Substitution by substitution: a minibinder for an HI0074 family protein

The target is a bacterial HI0074 family nucleotidyltransferase substrate binding protein.

Target sequence: MEILGTDNQDIRWKQRFQNYEKAFNRLSRAIEIVRITPDDDLLQSGLVQTYEYTFELAWKTLKDYLEMEGFLLRSPRETIRQGFQSGYITNAEDWLQALADRNLAVHIYDDEIIARVLKDIYERYFFILQEFYNNFKTRINE

Starting minibinder: NKKEEIEAAEYVIPFLIILNPKKEEELKKATPEELIEVIKSLSPDDQEEIEEFAKYMNEKEKEAQ

Predicted structure:
Amino acid sequence: MEILGTDNQDIRWKQRFQNYEKAFNRLSRAIEIVRITPDDDLLQSGLVQTYEYTFELAWKTLKDYLEMEGFLLRSPRETIRQGFQSGYITNAEDWLQALADRNLAVHIYDDEIIARVLKDIYERYFFILQEFYNNFKTRINE
Amino acid sequence: NKKEEIEAAEYVIPFLIILNPKKEEELKKATPEELIEVIKSLSPDDQEEIEEFAKYMNEKEKEAQ
């Protein structure tokens, strides 16, 4: 519904960011746990689930924030592009790849795909999520 | 809806293990009823996080269809 006022939109992104903060902290811990127990398939699955959830909260928080600024965003891809253009995120390429990888828990369990996603989480996706956290943590305090 | 709660609980086992790594072996062998009891024993904050995760998984499944 597009009739929500700006005050309500300001509350929306802040509420979602609080959940993002919890999820990001959980993701950070999950990475540590999985790295020291690399042969545990359930822990690997839990890390991927935690990543998917954290990433979803990230782009939806970004969407809430941009809508508060007056943008009309109809897709995650539009949200990521506008966030990059507005200077709120960097590495739009990594965000778009992270978006593509957020559906893995639903349909396909392929050892090769899981190994690639875990590597990308460790080397790429964690850092864009950390940057997002740091950026918006300062903004919630403003 | 108890059936949906039970199915959601089983789906979140890996996420639950991340929340409680020391209970991994217990959670691996838990019945659906035992999983629900573990979820109910979590702090209010952790219960809220599980609920939001379950909503996310349901929304993602609908998108995949």

Every structure and outcome here comes from comparing computer predictions, not from measurement.

What happens when the binder takes F15Y and F53K together? Both phenylalanines rest against the target's Q49 and Y53, with F15 reaching Q49 through a backbone hydrogen bond and also touching target T50. Predicted binding is weaker, and the mutant cannot be placed reliably on the target. Adding a hydroxyl and a charge may spoil a patch of aromatic packing, though neither substitution can be blamed alone. The starting design remains the incumbent, the best so far and the base for the next mutant.

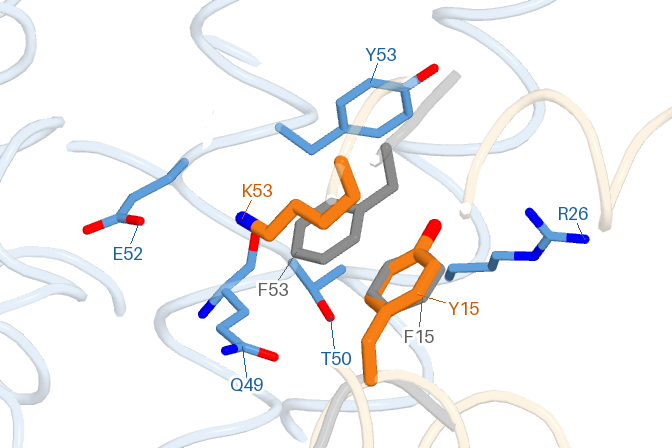
F15Y and F53K near target R26, Q49, T50, E52 and Y53, with old side chains gray, new ones orange and target residues blue. Only one of the repeated predictions is pictured each time, with dashes for its possible hydrogen bonds; the text counts only contacts that most of the models share.

How do I18E and D45F fare? Binder I18 lies against the target's R26, A30 and G46, while binder D45 only grazes target K22. Computed binding goes down sharply, again with no trustworthy placement. Forcing a charge onto the alanine and glycine surface is a plausible cause, but D45F may contribute.

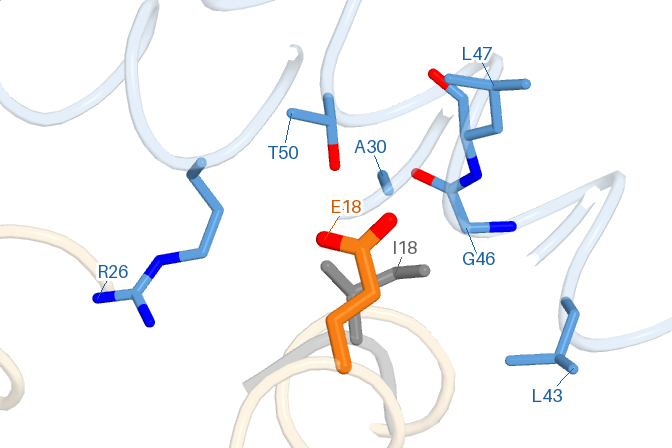
I18E, overlaid on the earlier design's pose, with target R26, A30, L43, G46, L47 and T50.

What does I17V do? Binder I17 sits on the target's L42 and L43, and valine is one carbon smaller. The substitution is computed to be favorable, and this mutant becomes the incumbent. V17 keeps both leucines, and binder I13 now reaches target L42 too. The shorter side chain may let the binder's first helix settle closer.

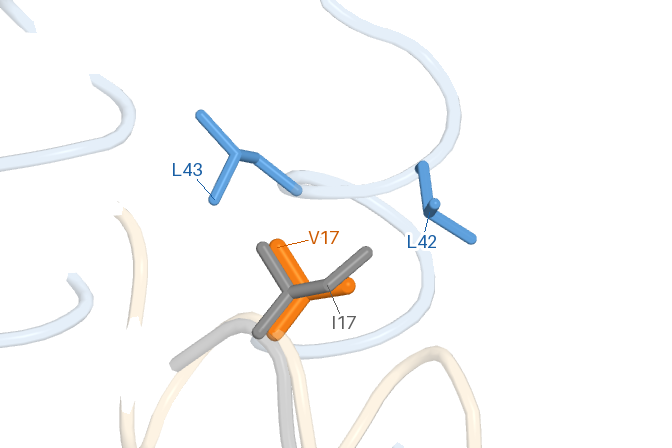
I17V beside target L42 and L43.

How does K28R turn out? K28, on the binder's second helix, leans on target L42. Predicted binding is essentially unchanged, so the lysine stays. The arginine keeps that contact and forms salt bridges with target D40 and D41, but elsewhere binder K60 loses its bridge to target E52. The gains and losses may simply cancel.

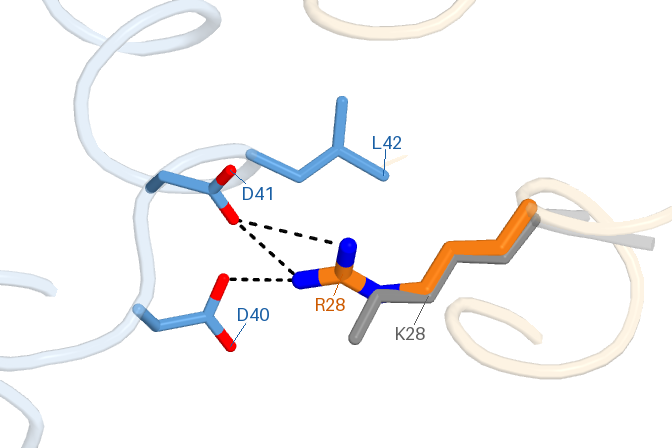
K28R with target D40, D41 and L42.

What comes of combining E24L, E52G and K60R in the binder? E24 sits near the target's D40, acid beside acid. Binder E52 touches target Y53, and binder K60 forms a salt bridge with target E52 and a hydrogen bond to the backbone of target R102. The mutant outperforms the incumbent in silico, and all three substitutions are carried forward.

L24 now lies against the target's D40, L42 and L43, and binder K28 gains a salt bridge to D40, although binder E25 also comes near that acid. G52 hardly reaches target Y53, while R60 keeps the bridge to target E52 and hydrogen bonds to target N103. Trading charge repulsion for hydrophobic packing at position 24 is an appealing explanation, but no mutant isolates it.

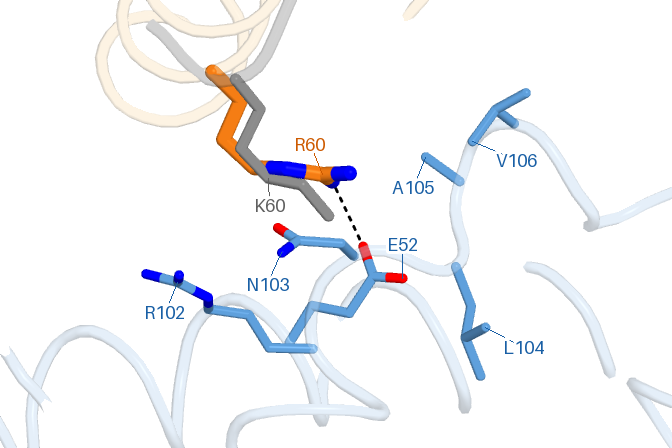
Binder K60R with target E52 and the stretch from R102 to V106.

How does the interface respond to I18L? Binder I18 still covers the target's R26, A30 and G46, and leucine has the same atoms with the branch moved outward. Predicted binding is much weaker. L18 keeps A30 and G46 but exchanges target R26 for I33, and binder F15 loses both its backbone hydrogen bond to target Q49 and its contact with target Y53. The exact shape at position 18 seems to set how the helix sits.

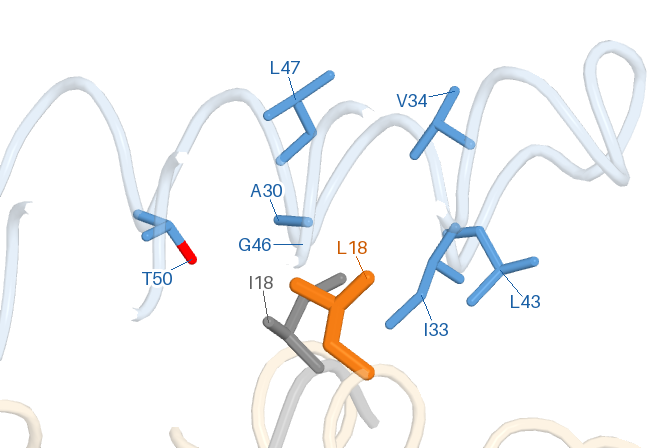
I18L among target A30, I33, V34, L43, G46, L47 and T50.

What about V12I, F15H and I18V, all on the binder's first helix? V12 just brushes target Q49, F15 engages the target's Q49, T50 and Y53, and I18 occupies its site by target R26, A30 and G46. The combination is computed to be unfavorable. I12 stays marginal, H15 holds Q49 and T50 but not Y53, and V18 no longer reaches R26. The smaller side chains at 15 and 18 probably fill the surface less well, though their effects cannot be separated.

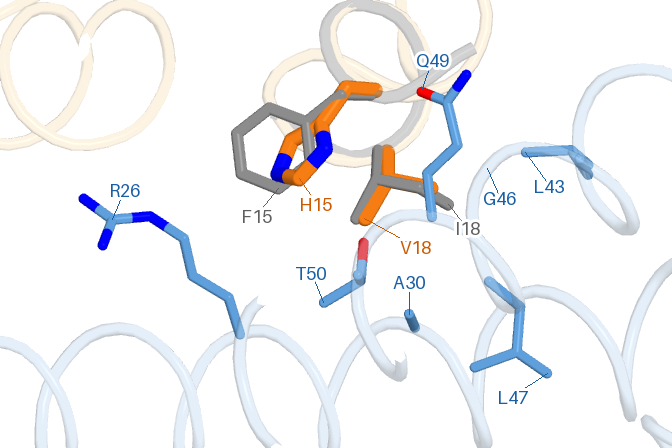
I18V and F15H with target R26, A30, L43, G46, L47, Q49 and T50.

What follows from P14N? The binder's proline ring nestles against the target's L42, S45 and Q49. Computed binding goes down steeply. N14 touches Q49 and hydrogen bonds to it but leaves the other two, and the neighboring F15 loses its backbone hydrogen bond to target Q49 along with its packing on target T50 and Y53. A new polar contact apparently cannot replace the compact ring and the backbone geometry it imposes.

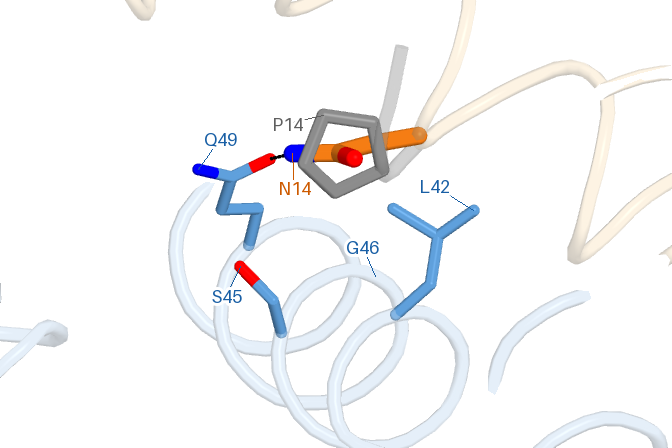
P14N facing target L42, S45, G46 and Q49.

How does L19E play out? Binder L19 rests along target R26, and the substitution puts an acid beside that arginine. The mutant underperforms in silico by a wide margin. E19 does form salt bridges with the target's R26 and R29, yet binder F15 again loses its hold on target Q49, T50 and Y53. The new charge pairs may pull the helix out of its preferred position, costing more than they earn.

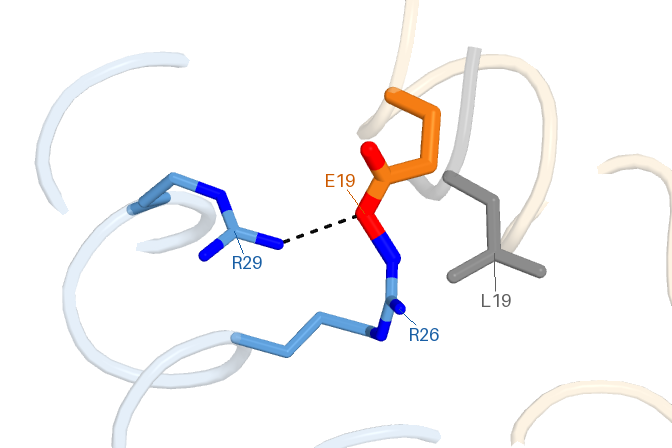
L19E beside target R26 and R29.

Where do F15S, E49D and E59A take the binder? F15 spans the target's Q49, T50 and Y53. Binder E49 touches target K22 and pairs with target R26, while binder E59 pairs with target K60 and lies near the like-charged target E56. Predicted binding is far weaker. D49 preserves the glutamate's partners, but neither S15 nor A59 keeps a consistent contact. Losing the phenylalanine ring is a likely cause, perhaps compounded by the missing salt bridge at 59, though no substitution is isolated here.

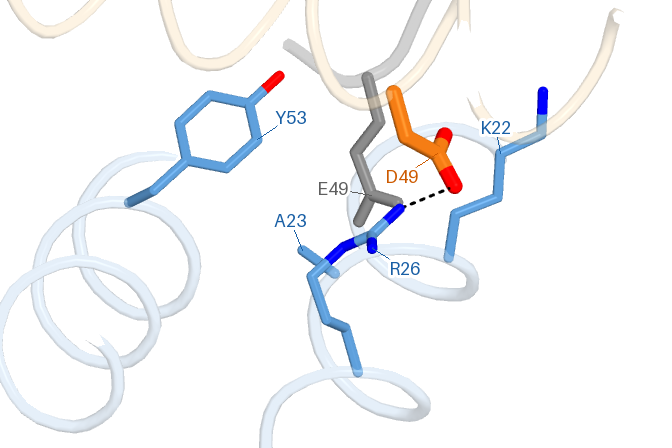
E49D with target K22, A23, R26 and Y53.

What results from pairing I18L with M57Q? Binder I18 meets the target's R26, A30 and G46, while binder M57 is only just within reach of target Q49. Computed binding goes down heavily. Q57 settles against Q49, but L18 again trades target R26 for I33. Binder P14 slips off target S45, and binder F15 loses target Y53 and its hydrogen bond to Q49. Because I18L alone does much the same, the leucine is the probable cause.

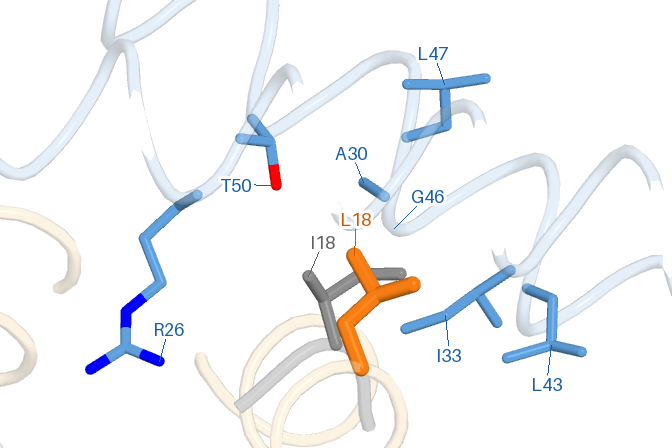
I18L with target R26, A30, I33, L43, G46, L47 and T50.

What does E49W do on its own? It puts a large aromatic group where the binder's glutamate meets target K22 and R26. The substitution is computed to be strongly unfavorable. W49 spreads across the target's A23, R26, T50 and Y53, but binder F15 loses target Y53 and the hydrogen bond to target Q49, and binder I18 loses target R26. The indole seems to crowd a surface that the first helix already uses.

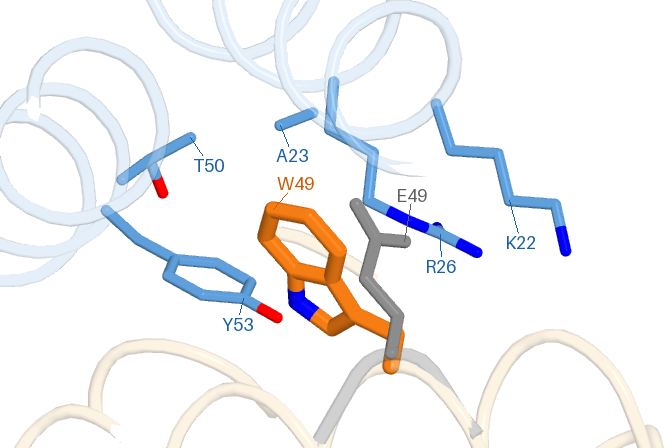
E49W with target K22, A23, R26, T50 and Y53.

What is the effect of E48A, Y56R and R60P on the binder's fourth helix? E48 pairs with target K22, Y56 lies across the target's E52, Y53 and E56, and R60 engages target E52 and N103. Computed binding goes down a long way. R56 forms a salt bridge with target E56 but gives up the tyrosine's other partners and approaches the positive target R102. A48 only skims target Y53, and P60 has no lasting contact. Lost ring packing, lost charge pairs and a proline within a helix could each contribute.

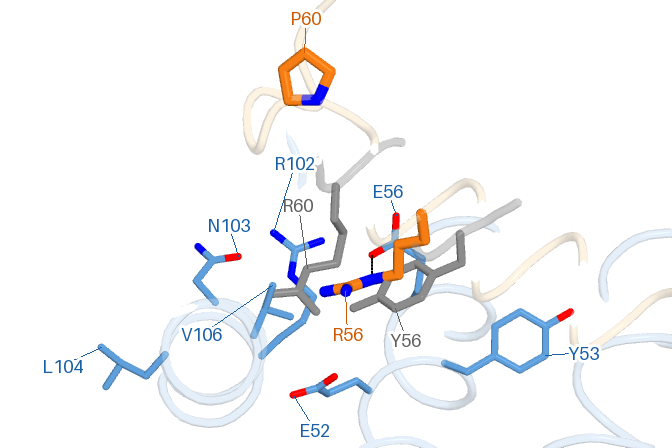
Y56R and R60P with target E52, Y53, E56, R102, N103, L104 and V106.

How does M57Q fare by itself? Binder M57 makes only glancing contact with target Q49. Computed binding holds about level, and the incumbent stays. Q57 brushes the target's Q49 and E52, and binder Y56 picks up target R102. Position 57 is probably too peripheral for this exchange to matter.

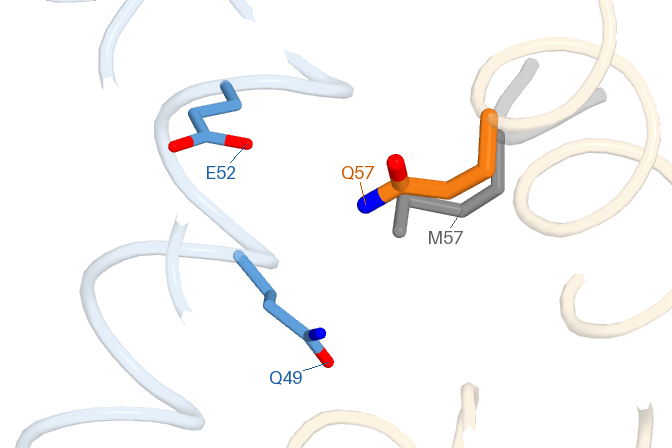
M57Q near target Q49 and E52.

What happens with E49L and Y56W? Binder E49 lies against target K22 and forms a salt bridge with target R26, and binder Y56 covers the target's E52, Y53 and E56. Predicted binding is stronger, and the double mutant becomes the incumbent.

L49 gives up the salt bridge and rests on target K22 and A23, while W56 keeps the tyrosine's partners and adds a hydrogen bond to target E56. Binder I18 and L19 gain backbone hydrogen bonds to target R29, although binder F15 leaves target Y53 and binder E59 no longer pairs with target K60. Leucine may fit at 49 without the crowding that tryptophan seemed to cause there, and the indole at 56 offers both a broad face and a hydrogen bond donor. Either or both could explain the gain.

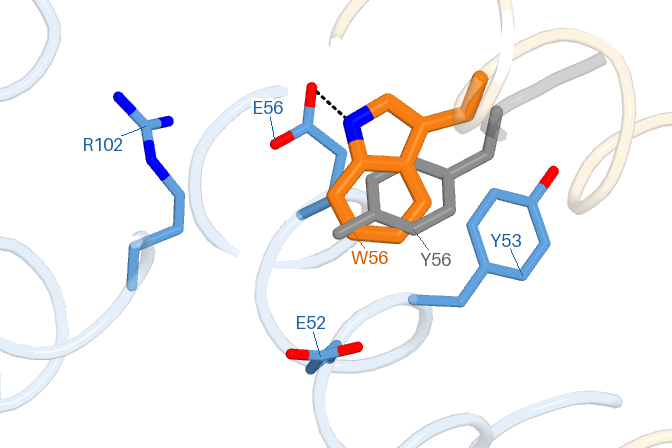
Y56W with target E52, Y53, E56 and R102.

What do M57Q and N58M do together? Binder M57 still grazes target Q49, and binder N58 has no regular partner on the target. Predicted binding is about the same, so neither substitution is kept. Neither new side chain stays in contact with the target. Binder I18 and L19 lose their hydrogen bonds to target R29, and the contacts do not explain why that carries no clear cost.

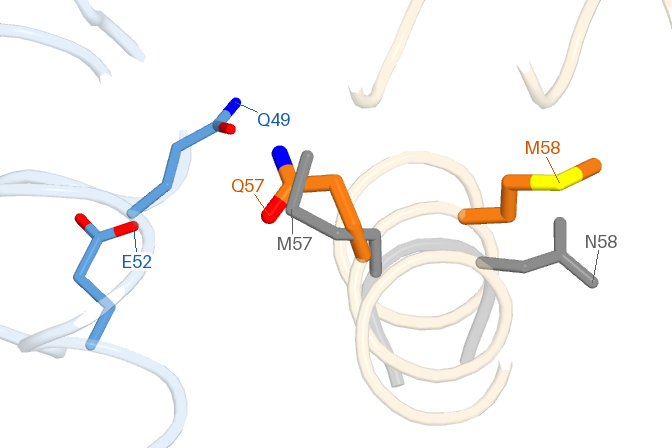
M57Q and N58M with target Q49 and E52.

The best design overall is the E49L and Y56W mutant, which also inherits I17V, E24L, E52G and K60R. Its predicted binding is far stronger than that of the starting design, and its interface is modelled with confidence.

Final minibinder: NKKEEIEAAEYVIPFLVILNPKKLEELKKATPEELIEVIKSLSPDDQELIEGFAKWMNEREKEAQ

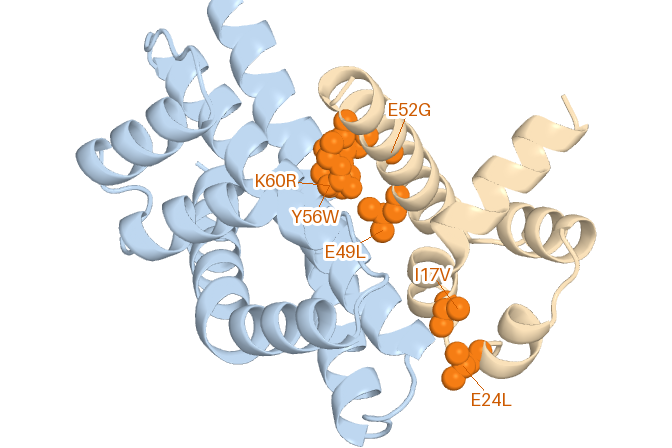
The whole final complex, with the target pale blue, the binder pale orange and side chains that differ from the start as orange spheres.

What does this target want from a binder? The predictions favor a closely fitted hydrophobic face on the first helix: proline at 14 against target L42, S45 and Q49, phenylalanine at 15 on target Q49 and T50, valine at 17 on target L42 and L43, isoleucine at 18 over target A30 and G46, and leucine at 19 along target R26. On the evidence of combined substitutions, they also favor leucine at 24 beside the target's leucine pair, leucine at 49 by target K22 and A23, aromatic rings at 53 and 56 around target Y53, and a positive side chain at 60 facing target E52.

The predictions disfavor reshaping binder position 18, even to leucine, putting polar or charged groups on the first helix's contact face, and placing something as bulky as tryptophan at 49. Added salt bridges alone bring no computed gain here, and mutants that break the backbone hydrogen bond between binder F15 and target Q49 consistently underperform in silico.